Designing a minibinder against an ASCH domain protein

The target is an ASCH domain-containing protein from Eubacteriales, possibly one domain of a longer chain. Its site combines strands, loops and helical segments, and mixes hydrophobic side chains with many basic ones.

Target sequence: MILFKPEHVEPILSGCKTQTRRLGKKRWKVGSVHQCRLSYRMEPFAYVRVTAVRRERLGNITDDDARREGYLSVEAYREAFERIYGFWDPDVDVWVVDFELVRQS

Starting binder, 63 residues: DEFDEDEDESDEELMEEMEEYMKLFSKMPKEEWGPFIYYLFKNGDGEDQSVLDAVMLELAMLR

Predicted structure:
Amino acid sequence: MILFKPEHVEPILSGCKTQTRRLGKKRWKVGSVHQCRLSYRMEPFAYVRVTAVRRERLGNITDDDARREGYLSVEAYREAFERIYGFWDPDVDVWVVDFELVRQS
Amino acid sequence: DEFDEDEDESDEELMEEMEEYMKLFSKMPKEEWGPFIYYLFKNGDGEDQSVLDAVMLELAMLR
Repeated sequence: MILFKPEHVEPILSGCKTQTRRLGKKRWKVGSVHQCRLSYRMEPFAYVRVTAVRRERLGNITDDDARREGYLSVEAYREAFERIYGFWDPDVDVWVVDFELVRQS
Repeated sequence: DEFDEDEDESDEELMEEMEEYMKLFSKMPKEEWGPFIYYLFKNGDGEDQSVLDAVMLELAMLR
């Protein structure tokens, strides 16, 4: 299960959002399929397959990465991050998860 | 790697831990959430950080 903000539903479903950064331990491996949910109490709105997992410093995000996350720029990503977490620390390590939408049948 | 049969054993445990944090945060002022989360992130282990990461997204949905 992977939680996403409501604003990311359409970008994920259209294939525009293909990357997310997550704190904590590595919970994803290449090839695994995960439910996408808005809340742990809701049904999934999509399924994604992980295509890459790497560890990066949060501050190393580029504008291209931000666009894959569904943001116009690194500045927009940072502002959204701060609004969610209440902090921005460019020296913290994150897991960068690349993914692709899995077609439901 | 089974896309329809992706087991959620860790998902079940994650959901249970999220429930405990959601109860905790619901009892504190929202302005205290950020500083407390930062403290837990900086001082917690990777499992605590993973649960907290999911909780923050859940809390953001409630706003």

At the start, the binder's first helix lies against target Met1 and Tyr40, its second against target Leu23 and Phe87, and its third reaches target Leu3, Arg22, Ser39, Ile84 and Tyr85. Every structure and outcome described here is computed, not measured. Each variant is built from, and compared with, the best design so far, called the reference. Edits always refer to the binder.

The first variant, Glu58→Asp with Arg63→His, is predicted to weaken binding greatly, and it cannot be placed reliably on the target. Glu58, in the third helix, hydrogen-bonds to target Ser39 and the backbone of target Tyr40, while the terminal Arg63 bonds to the backbone of target Arg83. Both replacements are shorter and may fail to reach these partners.

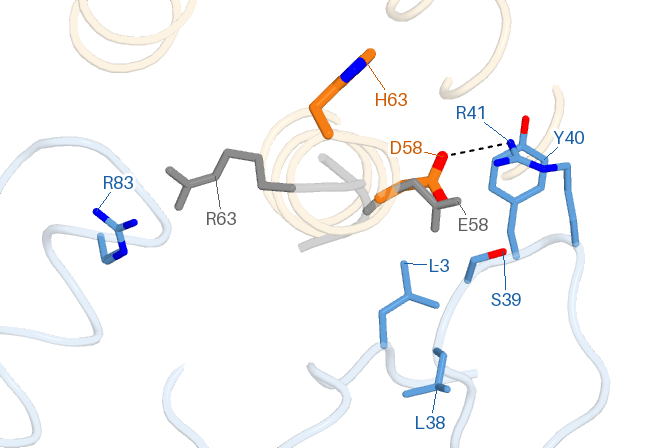
Glu58→Asp and Arg63→His near target Ser39, Tyr40 and Arg83, with old side chains gray, new ones orange and target residues blue. Here and below, any dashes link polar atoms that lie close in one sampled model; only those that persist from model to model count as bonds in the text.

Glu9→Met, Met15→Glu, Tyr38→Arg and Leu57→Arg together come out ahead in the prediction and become the reference. In the first helix, Glu15 adds a salt bridge to target Arg37. In the second, Arg38 hydrogen-bonds to the backbone of target Gly86. Arg57, in the third, keeps leucine's contacts with target Leu3 and Ile84 and adds a hydrogen bond to target Tyr85, despite the nearby positive charge of target Arg22. Position 9 has no steady contact either way. The new polar bonds plausibly outweigh a few contacts lost elsewhere, but no single edit can take the credit.

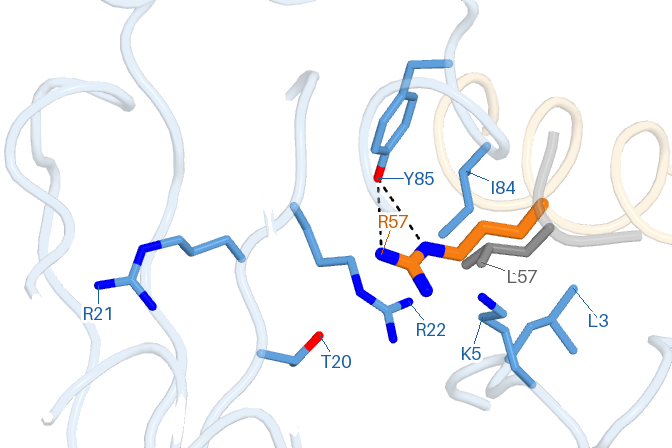
Leu57→Arg among target Leu3, Arg22, Ile84 and Tyr85.

Asp4→Tyr with Asp6→His leaves predicted binding about the same, so the reference stands. Both sit in the binder's opening loop. Asp6 only grazes target Lys25, and neither new residue finds a lasting partner.

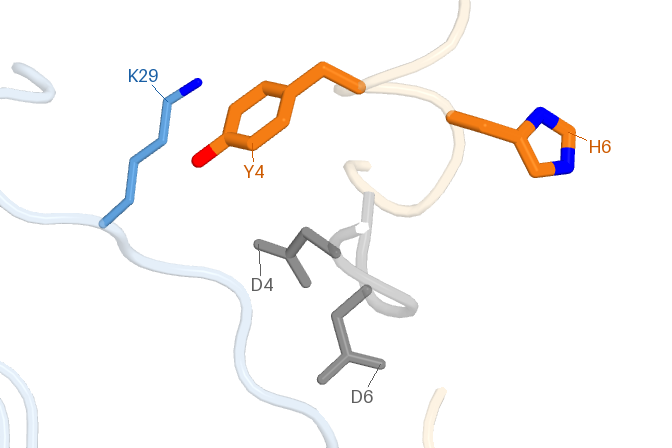
Asp4→Tyr and Asp6→His with target Lys29, the old binder laid onto the new pose.

The variant with Asp11→Tyr and Arg57→Gln is expected to be a much weaker binder, and its placement is uncertain. In the reference, Asp11 of the first helix hydrogen-bonds to target Gln35 and the backbone of target Met1. A bulky tyrosine probably cannot copy that arrangement, and glutamine may not span target Leu3, Ile84 and Tyr85 as arginine does. Either could be responsible.

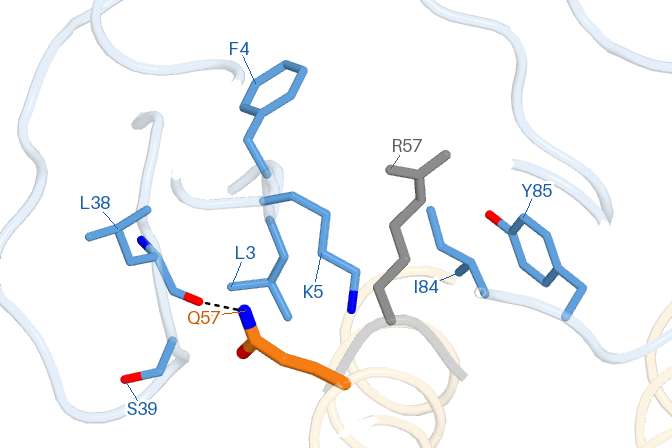
Arg57→Gln near target Leu3, Ile84 and Tyr85.

Glu19→Asp with Met56→Ile is about level by the score and is not kept. Asp19, in the first helix, preserves the hydrogen bond to target Tyr40 and the salt bridge to target Arg41. Ile56, in the third, touches target Ile84 as well as Tyr85, and binder Glu15 gains a bridge to target Arg41. These additions bring no evident benefit.

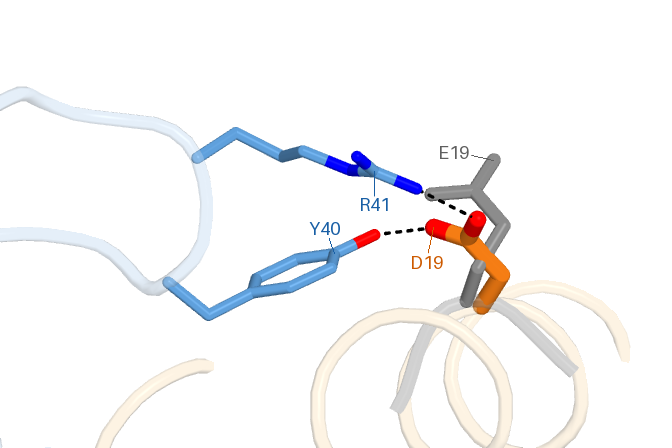
Glu19→Asp beside target Tyr40 and Arg41.

Pairing Glu19→Asp with Asp53→Glu is predicted to improve binding, and both edits enter the reference. Asp19 behaves as before. In the third helix, Glu53 gives up aspartate's hydrogen bond to the backbone of target Leu23, keeps the one to target Tyr85, and forms salt bridges with target Arg22 and Arg27. Since Asp19 was also in the preceding neutral pair, the longer reach of Glu53 into this basic patch is the likelier explanation.

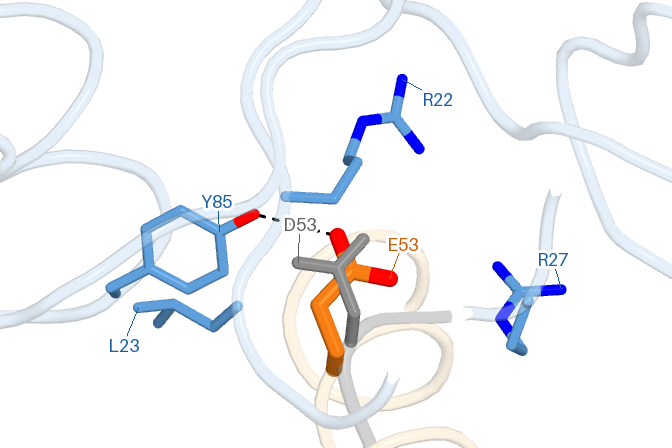
Asp53→Glu among target Arg22, Leu23, Arg27 and Tyr85.

With Asp11→Asn and Arg38→Lys, the design falls far behind in the prediction. Asn11 loses the bonds to target Met1 and Gln35 and merely brushes target Arg37 and Tyr40. Lys38 leaves target Gly86 for Phe87 and a salt bridge with target Asp89. New contacts elsewhere suggest that the binder has shifted. Asp11 may need its charge to hold the target's amino terminus, though that edit is not tested alone.

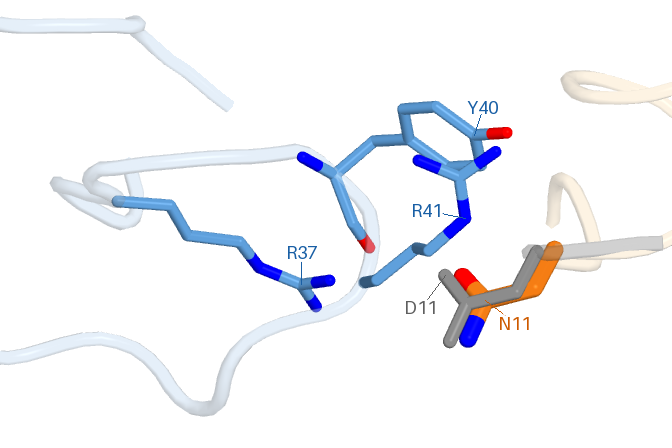
Asp11→Asn with target Arg37, Tyr40 and Arg41, the old binder laid onto the new pose.

A variant combining Glu13→Ala, Glu15→Met, Met56→Ile and Met61→Phe is inferior by the score. Position 13 has no steady contact, Ile56 again adds target Ile84, and Phe61, late in the third helix, extends from target Leu38 to Ser39 and Met42. However, Met15 cannot form the salt bridge to target Arg37, and binder Glu53 loses touch with target Leu23. These losses may outweigh the added hydrophobic contact.

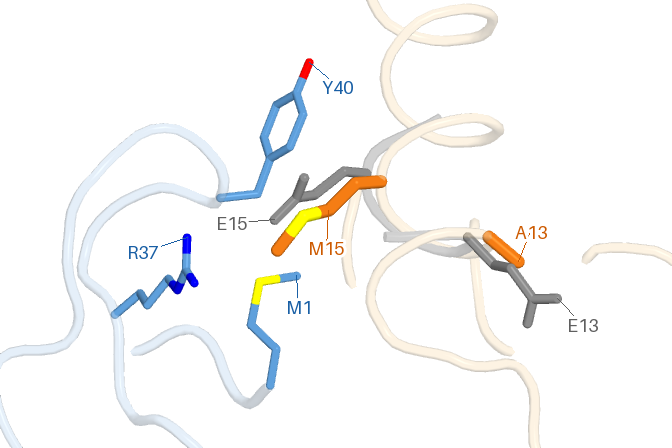
Glu15→Met and Glu13→Ala, shown with target Met1, Arg37 and Tyr40.

Met56→Leu with Met61→Trp is predicted to impair binding. Leu56 rests on target Tyr85 just as methionine does, Trp61 adds target Pro6 to its contact with Leu38, and binder Arg57 gains a bond to the backbone of target Arg21. These contacts do not explain the decline.

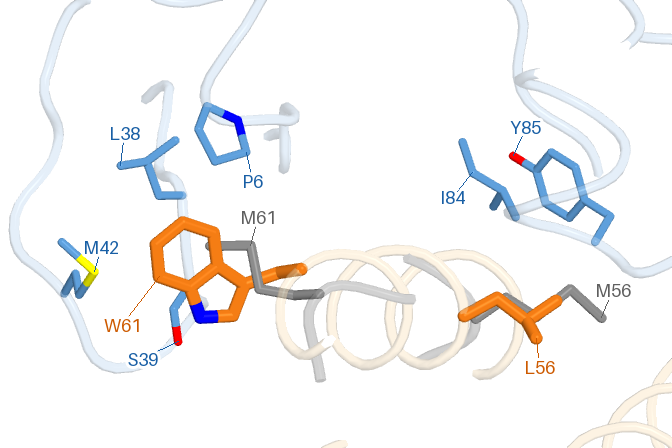
Met61→Trp and Met56→Leu near target Pro6, Leu38 and Tyr85.

Met18→Gln and Glu53→Ser make what is expected to be a far weaker binder, with no dependable docking arrangement. Met18, in the first helix, offers a hydrophobic surface to the ring of target Tyr40, a role that probably suits polar glutamine less well. Serine has neither the length nor the charge to bridge target Arg22 and Arg27.

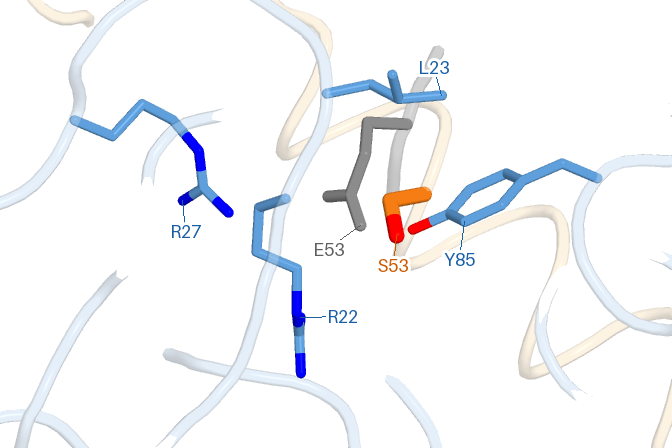
Glu53→Ser near target Arg22, Arg27 and Tyr85, the variant laid onto the earlier design's pose.

Leu14→Tyr with Glu58→Gly is predicted to impair binding severely, again leaving the complex poorly defined. Leu14, in the first helix, lies against target Met1, where tyrosine may be too large. Glycine removes the side chain that bonds to target Ser39 and Tyr40, and tends to loosen helices. Both variants that replace Glu58 fare badly, which suggests it is an anchor, although each carries another edit.

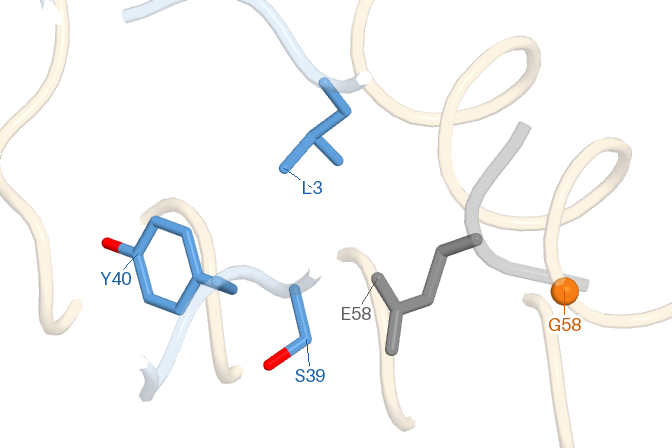
Glu58→Gly beside target Leu3, Ser39 and Tyr40.

Next, Asp19→Glu with Arg57→His comes out behind in the prediction. Glu19 keeps the polar bonds to target Tyr40 and Arg41, with less contact against the tyrosine. His57 retains arginine's partners, including the hydrogen bond to target Tyr85, and removes the like-charge pairing with target Arg22. The contacts give little reason for the loss, but relieving that apparent repulsion is evidently not enough to help this pair.

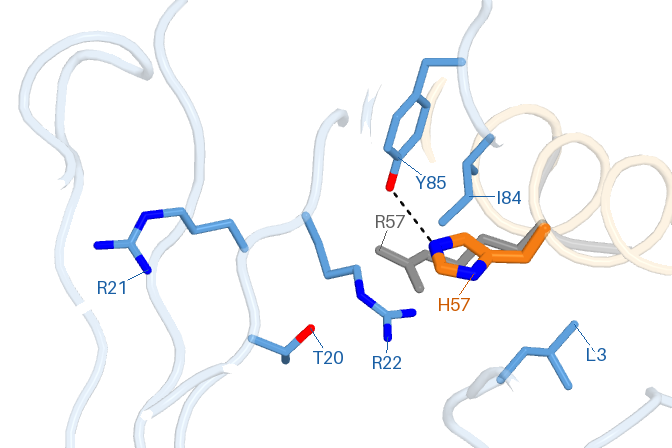
Arg57→His among target Leu3, Arg22, Ile84 and Tyr85.

Glu15→Lys with Tyr39→Phe is predicted to weaken binding. Lys15 still touches target Met1 and Tyr40, but puts a positive charge beside target Arg37 where there was a salt bridge. Binder position 39, in the second helix, has no steady contact with either side chain, so the charge reversal is the more probable cause.

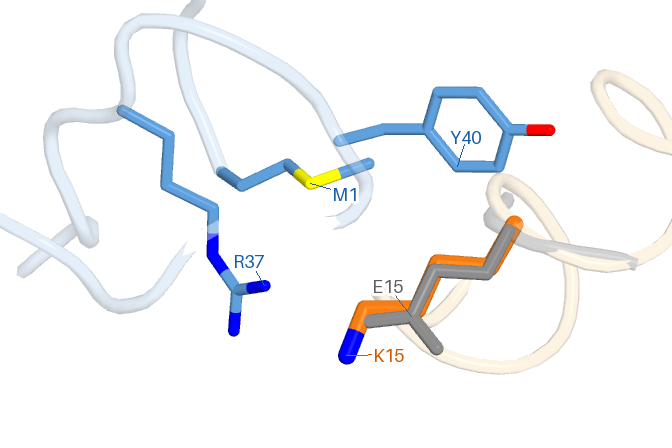
Glu15→Lys next to target Met1, Arg37 and Tyr40.

The Met18→Glu and Ser50→Arg variant is greatly inferior by the score and finds no reliable position on the target. Glutamate puts a charge into the hydrophobic contact with target Tyr40. Ser50, in the third helix, bonds to the backbone of target Lys25 and touches target Arg27, so an arginine there could suffer both crowding and repulsion.

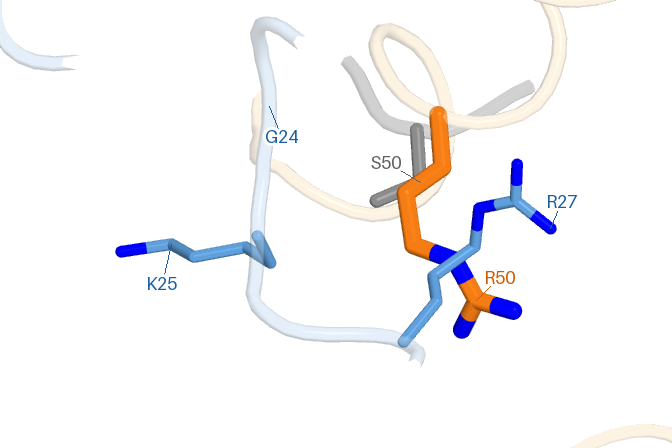
Ser50→Arg near target Gly24, Lys25 and Arg27, the variant laid onto the earlier design's pose.

Arg38→Tyr and Phe41→Leu, both in the second helix, fall well behind in the prediction, by a large margin and without a trustworthy bound structure. In the reference, Arg38 lies against target Gly86 and Phe41 against target Leu23. The starting design docks with Tyr38, so suspicion leans toward losing the Phe41 ring, though tyrosine may also suit the revised interface less well.

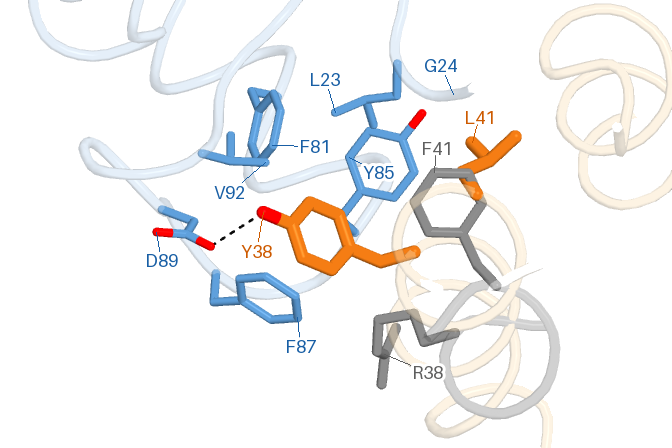
Arg38→Tyr and Phe41→Leu near target Leu23, Gly24 and Phe87.

Glu53→Met with Ala54→Ser is expected to give a much weaker binder. Met53 still touches target Leu23 and Tyr85, but loses the salt bridges to target Arg22 and Arg27 and the hydrogen bond to the tyrosine. Ser54, like alanine, only skims target Leu3. This suggests that position 53 needs its carboxylate, and that length alone does not suffice.

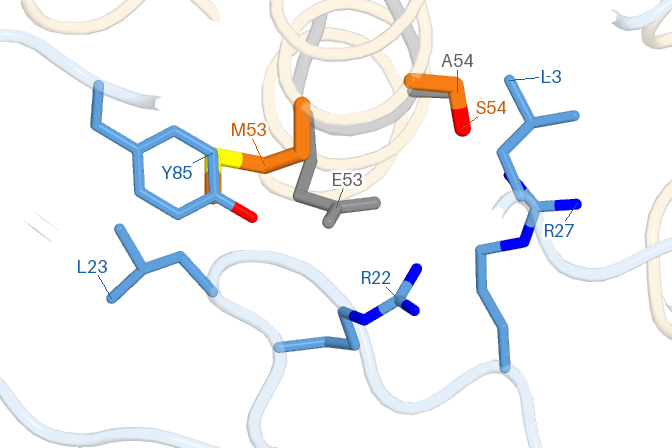
Glu53→Met and Ala54→Ser with target Leu3, Arg22, Leu23, Arg27 and Tyr85.

Ser50→Ala with Met61→Phe is predicted to strengthen binding and becomes the reference. Ala50 gives up the hydrogen bond to the backbone of target Lys25 but stays against target Arg27, and alanine generally favors a helix. Phe61 covers target Pro6 and Ser39 as well as Leu38, plausibly filling that patch better than methionine. Phe61 also appeared in the inferior four-edit variant, so either its companions there masked a benefit or Ala50 supplies much of this one.

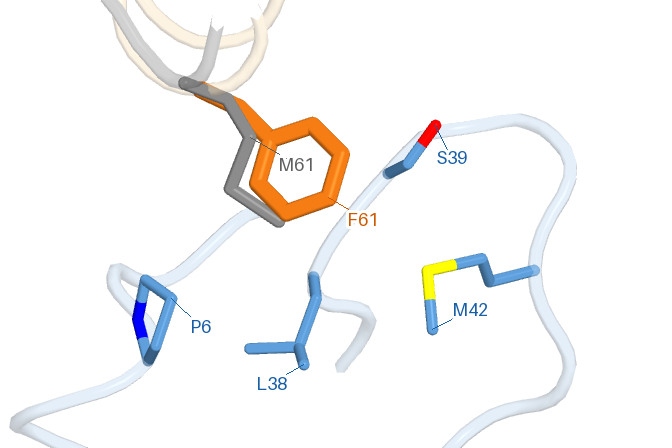
Met61→Phe among target Pro6, Leu38, Ser39 and Met42.

Glu15→Val with Ala54→Tyr is predicted to weaken binding sharply. Val15 keeps contact with target Tyr40 but loses target Met1 and the salt bridges to target Arg37 and Arg41. Tyr54 makes more contacts than alanine, lying against target Leu3 and hydrogen-bonding to target Arg27 and the backbone of target Met1. Either these fail to make up for Glu15, or the large ring itself disturbs the fit.

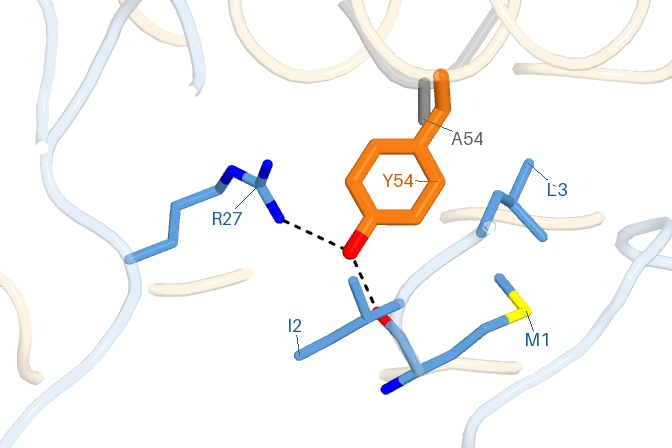
Ala54→Tyr among target Met1, Leu3 and Arg27.

The best design overall is the reference established by Ser50→Ala and Met61→Phe, which also carries Glu9→Met, Met15→Glu, Glu19→Asp, Tyr38→Arg, Asp53→Glu and Leu57→Arg. It is expected to be a far stronger binder than the start, and its interface is modelled with confidence.

Final binder: DEFDEDEDMSDEELEEEMDEYMKLFSKMPKEEWGPFIRYLFKNGDGEDQAVLEAVMRELAFLR

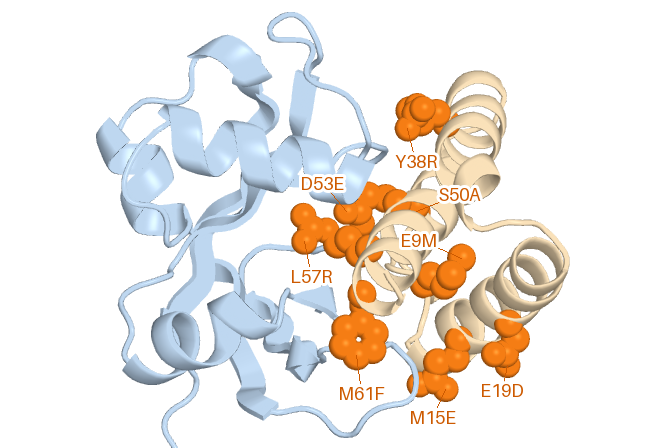
The final complex, with the target pale blue, the binder pale orange and side chains that differ from the start as orange spheres.

For this target, the predictions favor acidic side chains at its basic and hydrogen-bonding sites. On the binder's first helix, that means Asp11 at target Met1, Glu15 at target Arg37 and Arg41, and Asp or Glu at position 19 for target Tyr40 and Arg41. On the third, it means Glu53 between target Arg22, Arg27 and Tyr85, and Glu58 at target Ser39 and Tyr40.

Around these, the predictions favor hydrophobic cover: binder Leu14 on target Met1, Met18 and Met22 on target Tyr40, Phe41 on target Leu23, and Phe61 on target Pro6 and Leu38. Binder Arg57 suits the stretch from target Leu3 to Ile84 and Tyr85, while Arg38 and Arg63 hold the edge at target Gly86 and Arg83. Positions 50 and 54 seem best kept small.

The predictions argue against neutralizing the acids at binder positions 11, 15 and 53, shortening Glu58, making position 18 polar, or placing a positive charge at 15 or 50. Extra contacts from bulky rings at 54 or 61 are no guarantee of improvement. Because every variant carries several edits, these preferences are inferences from combinations.